User: What is the target, and where is its site?

Model: It is a bacterial MerR-type helix-turn-helix domain protein. The site spans helices and adjoining loops. All structures and binding outcomes here are computed predictions, not measurements.

User: The binder is an antibody Fv. I mark its heavy and light chains H: and L:, number each sequentially, and leave target residues unprefixed.

Target: MMADGTLITIREIVKRHNVTSFTVNHYTDIGLLNVVSKKKNVRLYDASEVKERLKRIVELKDQGYPLRLIRMELLKG

Starting binder: VH: QVQLQESGPGLVQPSQSLSITCTVSGFTSKIGSDHWVRQSPGKGLEWLGVIYGDGKTYYNAAFISRLSISKDNSKSQVFFKMNSLQTNDTAIYFCVRRNGFDEEEDYWGQGTLVTVSA VL: DVLMTQTPLSLPVSLGDQASISCRSSQTLVDSYGYTYLEWYLQKPGQSPKLLIYKVSNRASGVPDRFSGSGSGTDFTLKISRVEAADLGVYYCFQTLQYPYTFGGGTKLEIK

Structure prediction before any mutation:
């Protein structure tokens, strides 16, 4: 999936995807979610990329894969 | 909490196959994978393989030619089969559930002793 | 395969002592993001192994804070600050960076 150019904040990710800000920050810290820019010290993410990444994380998690293997799968290529 | 129990044959003759069923019960909020581990005086603890929810398996290469792991999610059962047993396969066999994103929760069955003797 | 070497093989202690157990891996257990995949298990007499520590230093749920893990790269240590009777048994280190996952040979913590 390619980025669609729409930028969203962590608050919007939390609301749209029913995840916690702790989860979004954790995924950012380990490279599963990418900050594309910052405005006024607020992290901005590509909306399409976040949606795809969160979907793939849930799919792999539902199969019982640990974080290391999820990260390897999503960051290869 | 999650409980695992192995059911196996106890005594097996050389060259025969071993089948063990792991029955998983209880409730957990975290998802994980099912592993098989054995313990023997000569080799200590040995990790044998894993099966994930989608049925994908990875085996310890030392056993891959004779080991098969499968599961039936509808019955909450995991199956272990190992062919061509020899006396050095005598061990306690465990099923192990490793739950969580960091595999921070583990559940072990009590283990089942398998003795391979002529 | 990653070889896991534990020392000592046997560690006699008096109750209340501090205990220290070493584990060395034949290759690094660190992934490309700097996370280290080293675990510690305790197997009490007549019981199955039970997870104590994951990712070097994180205590599993219900594990008392007298257990602490440390180390980096290939050298790891488990410390027990005040040994209790419930702590006796065999301790194993375990790596989960690559298949096959491998255990150390064990360290038996026992009364002098």
């Amino acid at each position: 999936m390619m980025a669609d150019g729409t930028l969203i904040t962590i608050r919007e990710i939390v609301k749209r995807h029913n995840v916690t800000s702790f989860t979004v920050n954790h995924y950012t810290d380990i490279g599963l979610l990418n900050v594309v820019s910052k405005k006024k010290n607020v992290r901005l993410y590509d909306a399409s990329e976040v949606k795809e990444r969160l979907k793939r994380i849930v799919e792999l998690k539902d199969q019982g894969y640990p974080l290391r293997l999820i990260r390897m799968e999503l960051l290869k290529g | 909490q999650v409980q695992l129990q192995e059911s196996g044959p106890g005594l097996v003759q050389p060259s025969q196959s071993l089948s063990i069923t792991c029955t998983v019960s209880g409730f957990t909020s975290k998802i994980g994978s099912d592993h098989w581990v054995r313990q023997s005086p000569g080799k200590g603890l040995e990790w044998l393989g894993v099966i994930y929810g989608d049925g994908k398996t990875y085996y310890n290469a030392a056993f891959i030619s004779r080991l098969s792991i499968s599961k039936d999610n509808s019955k909450s059962q995991v199956f272990f089969k190992m062919n061509s047993l020899q006396t050095n396969d005598t061990a306690i066999y465990f099923c192990v559930r490793r739950n969580g994103f960091d595999e921070e929760e583990d559940y072990w069955g009590q283990g089942t002793l398998v003795t391979v003797s002529a | 395969d990653v070889l896991m070497t534990q020392t000592p093989l046997s560690l006699p202690v008096s109750l209340g002592d501090q205990a220290s157990i070493s584990c060395r891996s034949s290759q690094t257990l660190v992934d490309s993001y700097g996370y280290t995949y080293l675990e510690w298990y305790l197997q009490k007499p007549g019981q199955s192994p039970k997870l104590l520590i994951y990712k070097v230093s994180n205590r599993a749920s219900g594990v008392p804070d007298r257990f602490s893990g440390s180390g980096s790269g290939t050298d790891f240590t488990l410390k027990i600050s005040r040994v209790e009777a419930a702590d006796l048994g065999v301790y194993y280190c375990f790596q989960t960076l690559q298949y096959p996952y491998t255990f150390g040979g064990g360290t038996k913590l026992e009364i002098k």

Is predicted binding diminished by H:Ile31 to Gly with H:Glu104 to Val?

Model: No, it is predicted to be enhanced, and this mutant becomes the running best. H:Ile31 rests against Asp62, whereas glycine only grazes that area. Position 104 has no lasting contact either way. Elsewhere, H:Tyr52 gains Pro66, H:Phe101 gains Leu32, and H:Asp102 hydrogen-bonds to His26. The loops may settle better, but neither substitution can be credited alone.

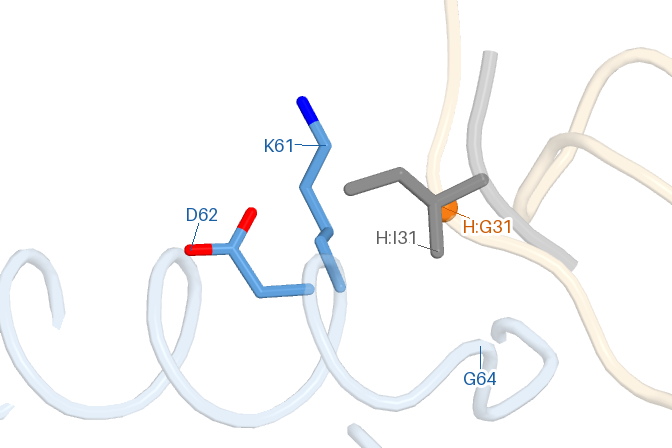
H:Ile31 to Gly near Lys61, Asp62 and Gly64, with the old side chain gray, the new orange and target residues blue. The close-ups each come from a single predicted structure, whose polar contacts are dashed; the text follows the consensus of the predictions, so the two can differ.

User: Is H:Gly31 to Glu with H:Phe101 to His expected to bind less well than the running best?

Model: Yes, it is predicted to bind less well. Glutamate brings a like charge near Asp62. H:Phe101 nestles among Tyr27, Leu32, Lys61, Pro66, Leu67 and Ile70, while the more polar histidine keeps only Lys61, and the pose shifts. Both repulsion and lost packing could contribute.

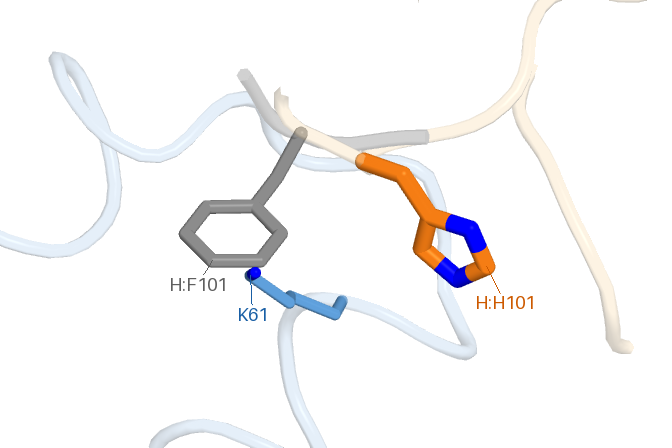
H:Phe101 to His beside Lys61, with the old binder laid onto the new pose.

User: Tell me whether L:Tyr35 to Asp gains or loses predicted affinity.

Model: Neither; predicted affinity is about unchanged, so the running best stays. Packing against Leu67 gives way to a salt bridge with Arg71, apparently an even trade.

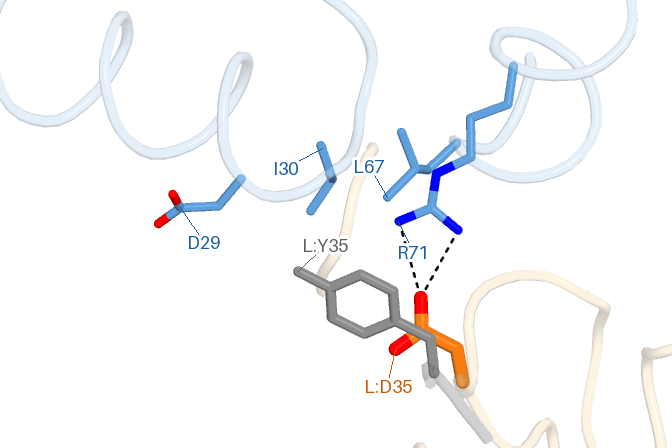
L:Tyr35 to Asp near Asp29, Ile30, Leu67 and Arg71.

User: With H:Tyr52 to Lys and L:Tyr35 to Trp, is the binder predicted to be stronger or weaker?

Model: Far weaker, by prediction. The H:Tyr52 ring lies across Gly64, Tyr65, Pro66 and Leu69, a surface that a flexible, charged lysine probably suits poorly. Tryptophan also adds bulk by Leu67. No reliable pose emerges, so the cause is uncertain.

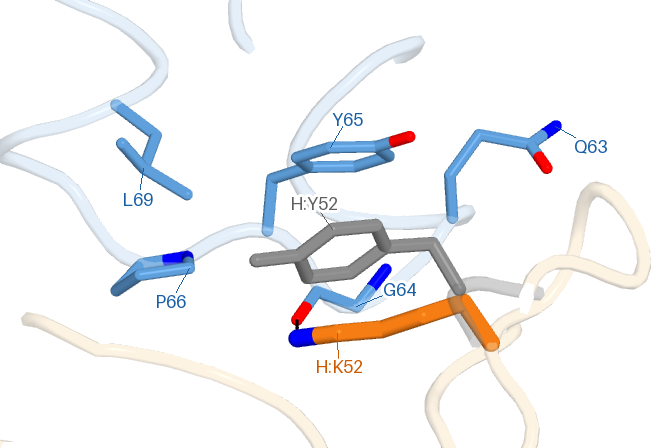
H:Tyr52 to Lys, with target residues Gln63 to Pro66 and Leu69.

User: Is H:Phe101 to Val with L:Thr96 to Ser expected to bind more tightly or more loosely?

Model: Much more loosely, in the prediction. Valine reaches only Lys61 and Leu67, and is probably too small for the hydrophobic patch. Serine's backbone hydrogen-bonds to Arg68, which threonine only brushes, but L:Asp31 loses its salt bridge with Arg71.

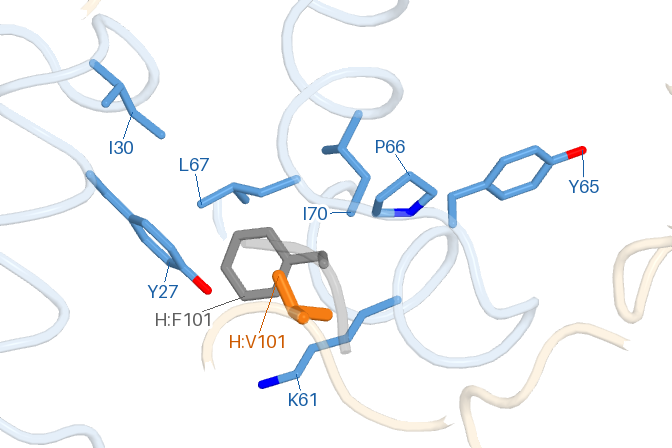
H:Phe101 to Val near Tyr27, Lys61, Leu67 and Ile70.

User: I'm planning H:Phe101 to Arg. What happens to binding?

Model: Predicted binding decreases. Arginine holds no stable contact, losing the ring's packing and the backbone hydrogen bond with Leu67. A positive charge seems ill suited to a greasy patch bordered by Lys61.

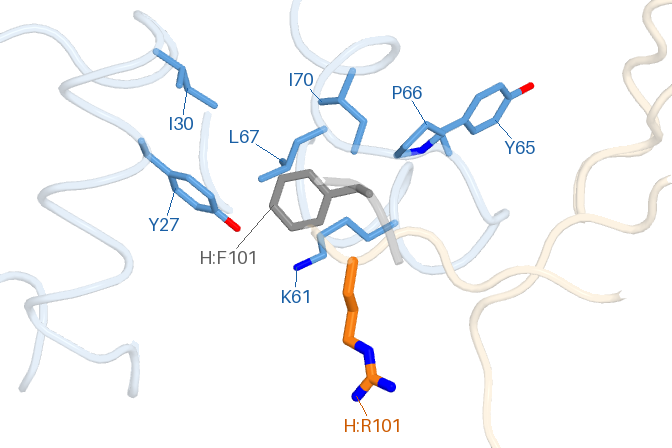
H:Phe101 to Arg near Tyr27, Lys61, Leu67 and Ile70.

User: Is predicted binding diminished by H:Asp54 to Ile?

Model: Yes, greatly diminished in the prediction. Aspartate packs against Gln63 and Tyr65, hydrogen-bonding to Tyr65 and, through a backbone link, to Gln63. Isoleucine's side chain cannot hydrogen-bond, which may explain why no dependable pose appears.

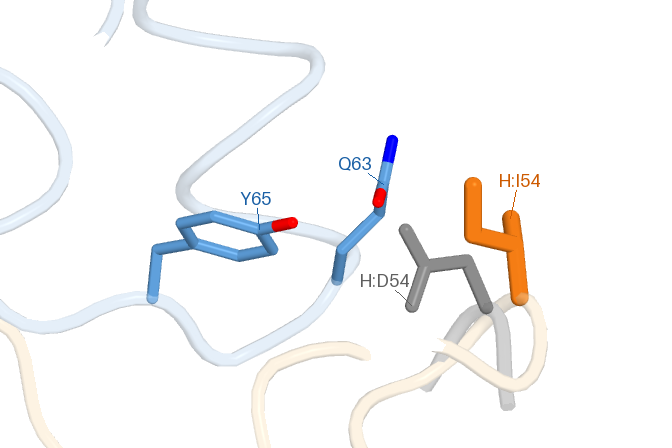
H:Asp54 to Ile, with Gln63 and Tyr65.

User: Is L:Tyr37 to Trp expected to bind less well than the running best?

Model: Yes, its predicted binding is weaker. Both rings lean on Arg68, but H:Tyr52 and L:Tyr99 lose contact with Leu69. The larger ring may disturb neighboring packing.

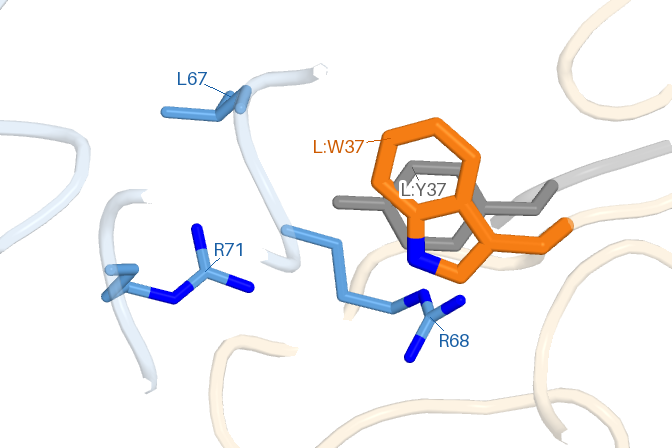
L:Tyr37 to Trp near Leu67, Arg68 and Arg71.

User: Tell me whether H:Tyr52 to Thr with L:Tyr37 to Leu gains or loses predicted affinity.

Model: It is predicted to lose a great deal. The rings covering the Gly64 to Pro66 loop and Arg68 both go. Smaller side chains plausibly cannot span those surfaces, though there is no trustworthy pose to inspect.

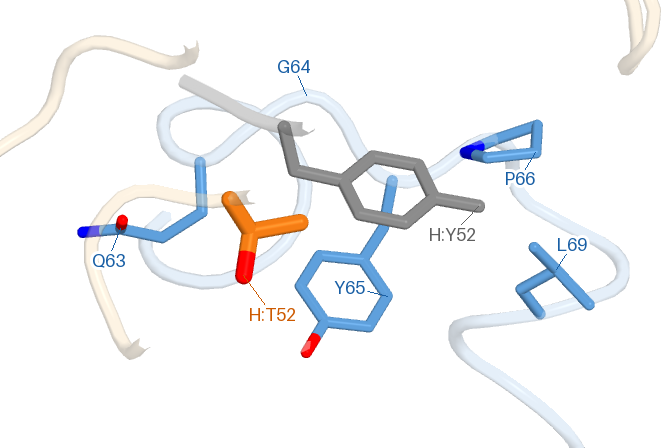
H:Tyr52 to Thr, with target residues Gln63 to Pro66 and Leu69.

User: With H:Ser33 to Gly, is the binder predicted to be stronger or weaker?

Model: Stronger, by prediction, making this the running best. Serine only skims Gly64, and glycine adds little directly. However, neighboring H:Gly32 gains a backbone hydrogen bond with Asp62, and H:Asp102 packs against His26, although H:Phe101 loses Tyr27. Removing the side chain may let the loop fit more closely.

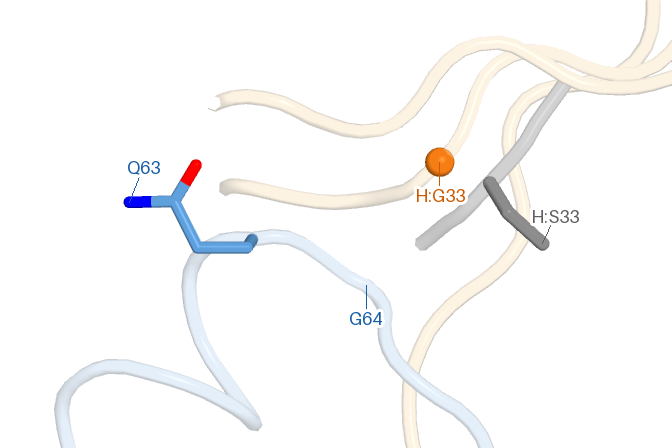
H:Ser33 to Gly beside Gln63 and Gly64.

User: Is H:Asp54 to Glu with L:Tyr37 to Leu expected to bind more tightly or more loosely?

Model: Far more loosely, as modelled. Glutamate keeps the charge and hydrogen-bonds to Gln63 but loses Tyr65, perhaps through its extra length. Leucine loses the tyrosine's light contacts around Arg68, and the L:Asp31 salt bridge to Arg71 disappears. Either substitution could be responsible.

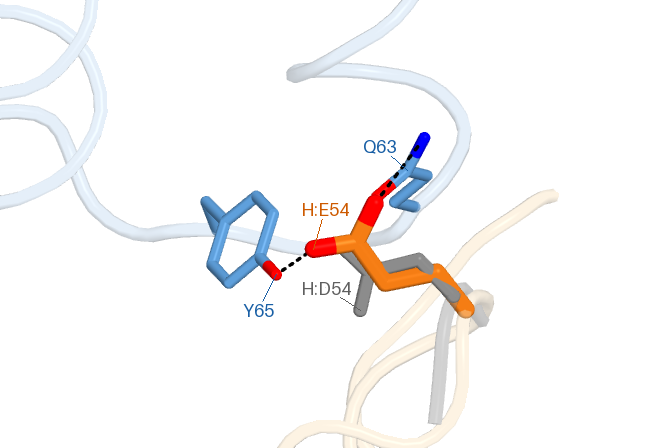
H:Asp54 to Glu beside Gln63 and Tyr65.

User: I'm planning H:Asp54 to Asn with L:Gln98 to Met. What happens to binding?

Model: It is expected to decrease. Asparagine keeps both hydrogen bonds but no longer packs against Tyr65, and H:Gly32 loses its bond to Asp62. Methionine, like glutamine, scarcely meets Arg68. Aspartate's charge may matter, but this pair cannot establish that.

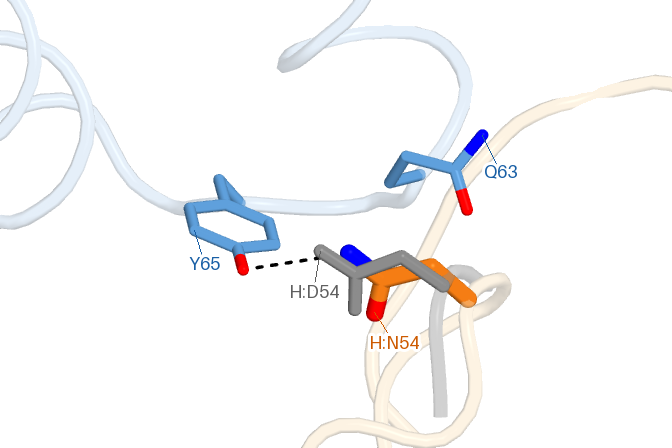
H:Asp54 to Asn beside Gln63 and Tyr65.

User: Is predicted binding diminished by H:Gly32 to Tyr with L:Tyr35 to Ile?

Model: No, predicted binding is enhanced, and both carry into the running best. H:Tyr32 only brushes Gln63 and Gly64, but the backbone bond to Asp62 passes to H:Gly31, and H:Lys30 gains a salt bridge with Asp62. L:Ile35 packs against Ile30 instead of Leu67, a natural hydrophobic pairing. Either rearrangement could help.

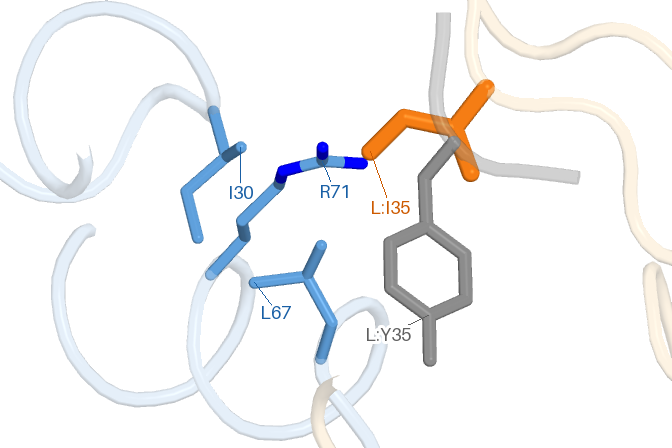
L:Tyr35 to Ile near Ile30, Leu67 and Arg71.

User: Is H:Asp102 to Leu with L:Tyr33 to Asp expected to bind less well than the running best?

Model: Yes, it is expected to bind less well. Leucine trades the His26 hydrogen bond for packing against Leu67. L:Asp33 keeps Ile30 and Arg71 but loses the tyrosine's contact with Gly31. The L:Asp31 salt bridge also goes, so several losses may add up.

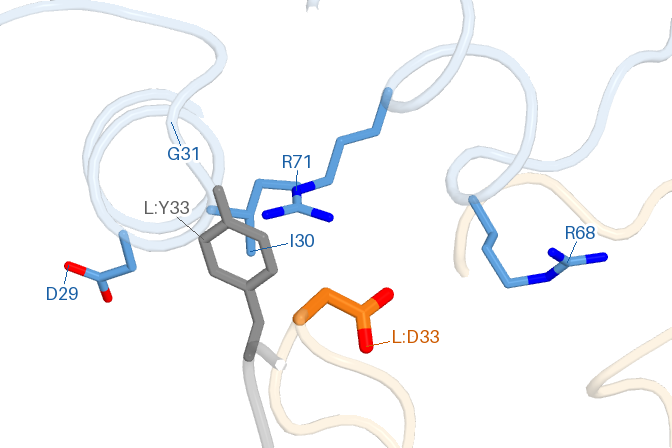
L:Tyr33 to Asp near Ile30, Gly31 and Arg71.

User: Tell me whether L:Tyr33 to Glu gains or loses predicted affinity.

Model: It loses predicted affinity. Glutamate also touches Ile30 and Arg71 but misses Gly31, and forms no salt bridge with Arg71. A flat ring probably covers the exposed glycine backbone better.

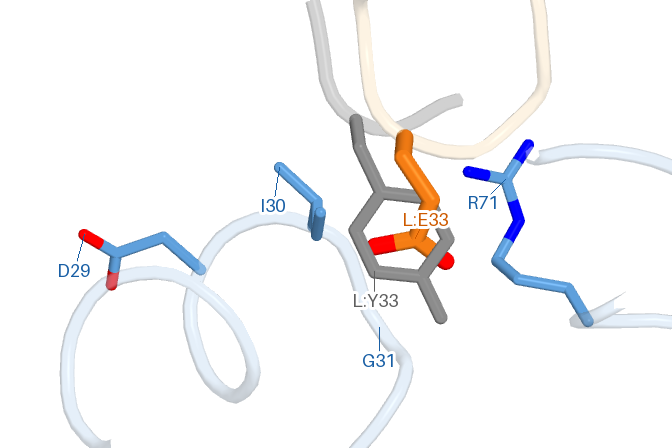
L:Tyr33 to Glu near Ile30, Gly31 and Arg71.

User: With H:Tyr52 to Met and H:Phe101 to Leu, is the binder predicted to be stronger or weaker?

Model: Much weaker, as computed. Of the rings' broad contacts, methionine retains only Tyr65 and leucine only Lys61. Both are hydrophobic, which suggests that aromatic size and shape matter at one or both positions.

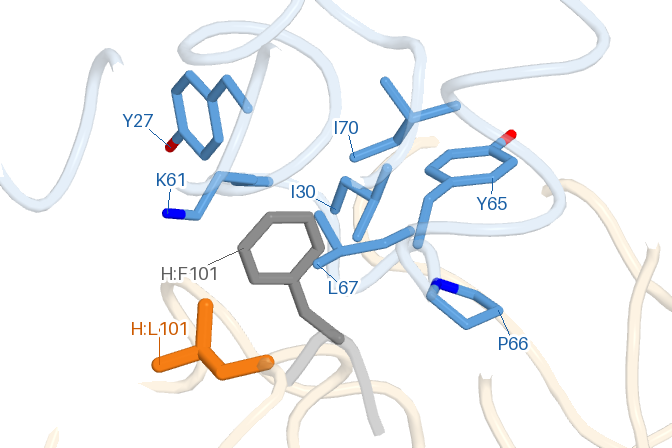
H:Phe101 to Leu near Tyr27, Lys61, Leu67 and Ile70.

User: Is L:Tyr33 to Ile expected to bind more tightly or more loosely?

Model: More loosely, in the prediction. Isoleucine keeps Ile30 and Arg71 but misses Gly31, and H:Tyr52 loses Leu69. Since neutral and acidic replacements share the Gly31 loss, the missing ring is a likelier explanation than charge.

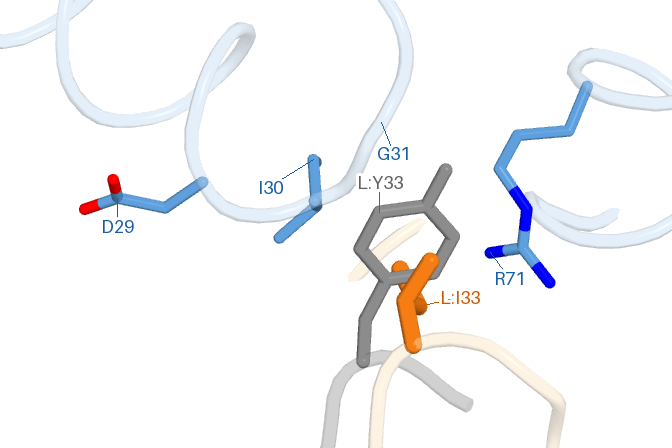
L:Tyr33 to Ile near Ile30, Gly31 and Arg71.

User: I'm planning H:Tyr32 to Gly with H:Gly33 to Ser. What happens to binding?

Model: Predicted binding decreases. Both positions remain on the fringe near Gly64, so the contacts do not explain it. Restoring serine reverses an earlier gain, which leaves the contribution of H:Tyr32 unresolved.

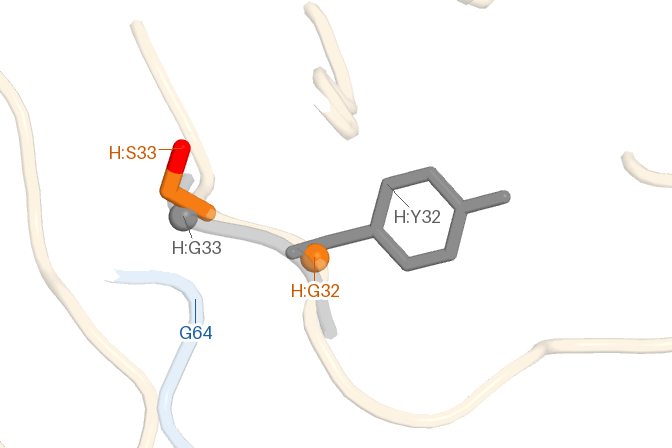
H:Tyr32 to Gly and H:Gly33 to Ser beside Gly64.

User: Which design is best overall?

Model: The one carrying H:Ile31 to Gly, H:Gly32 to Tyr, H:Ser33 to Gly, H:Glu104 to Val and L:Tyr35 to Ile. It is predicted to bind far better than the start, with a confidently modelled interface.

Final binder: VH: QVQLQESGPGLVQPSQSLSITCTVSGFTSKGYGDHWVRQSPGKGLEWLGVIYGDGKTYYNAAFISRLSISKDNSKSQVFFKMNSLQTNDTAIYFCVRRNGFDEVEDYWGQGTLVTVSA VL: DVLMTQTPLSLPVSLGDQASISCRSSQTLVDSYGITYLEWYLQKPGQSPKLLIYKVSNRASGVPDRFSGSGSGTDFTLKISRVEAADLGVYYCFQTLQYPYTFGGGTKLEIK

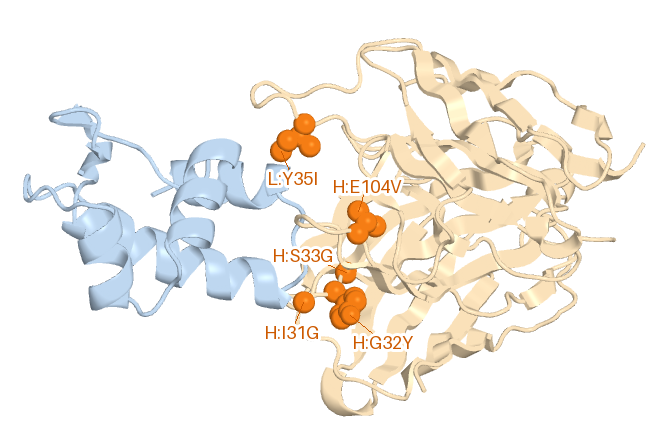
The final complex, with the target pale blue, the binder pale orange and changed side chains as orange spheres.

User: What does this target want from a binder?

Model: The predictions favor aromatic rings on its main surfaces: H:Phe101 against Tyr27, Leu32, Lys61, Leu67 and Ile70, and L:Tyr33 over Ile30, Gly31 and Arg71. They also favor keeping H:Tyr52 across Gly64, Tyr65, Pro66 and Leu69, although it is only ever replaced alongside another residue.

The favored polar anchors are the short, acidic H:Asp54 at Gln63 and Tyr65, H:Asp102 at His26, and salt bridges from H:Lys30 to Asp62 and L:Asp31 to Arg71. Glycines at H:31 and H:33 appear to help the loop approach the target, while L:35 tolerates varied chemistry, with isoleucine in the best design.

The predictions argue against smaller or charged replacements for those rings, a hydrophobic residue at H:54, tryptophan at L:37 and, less certainly, an acid facing Asp62.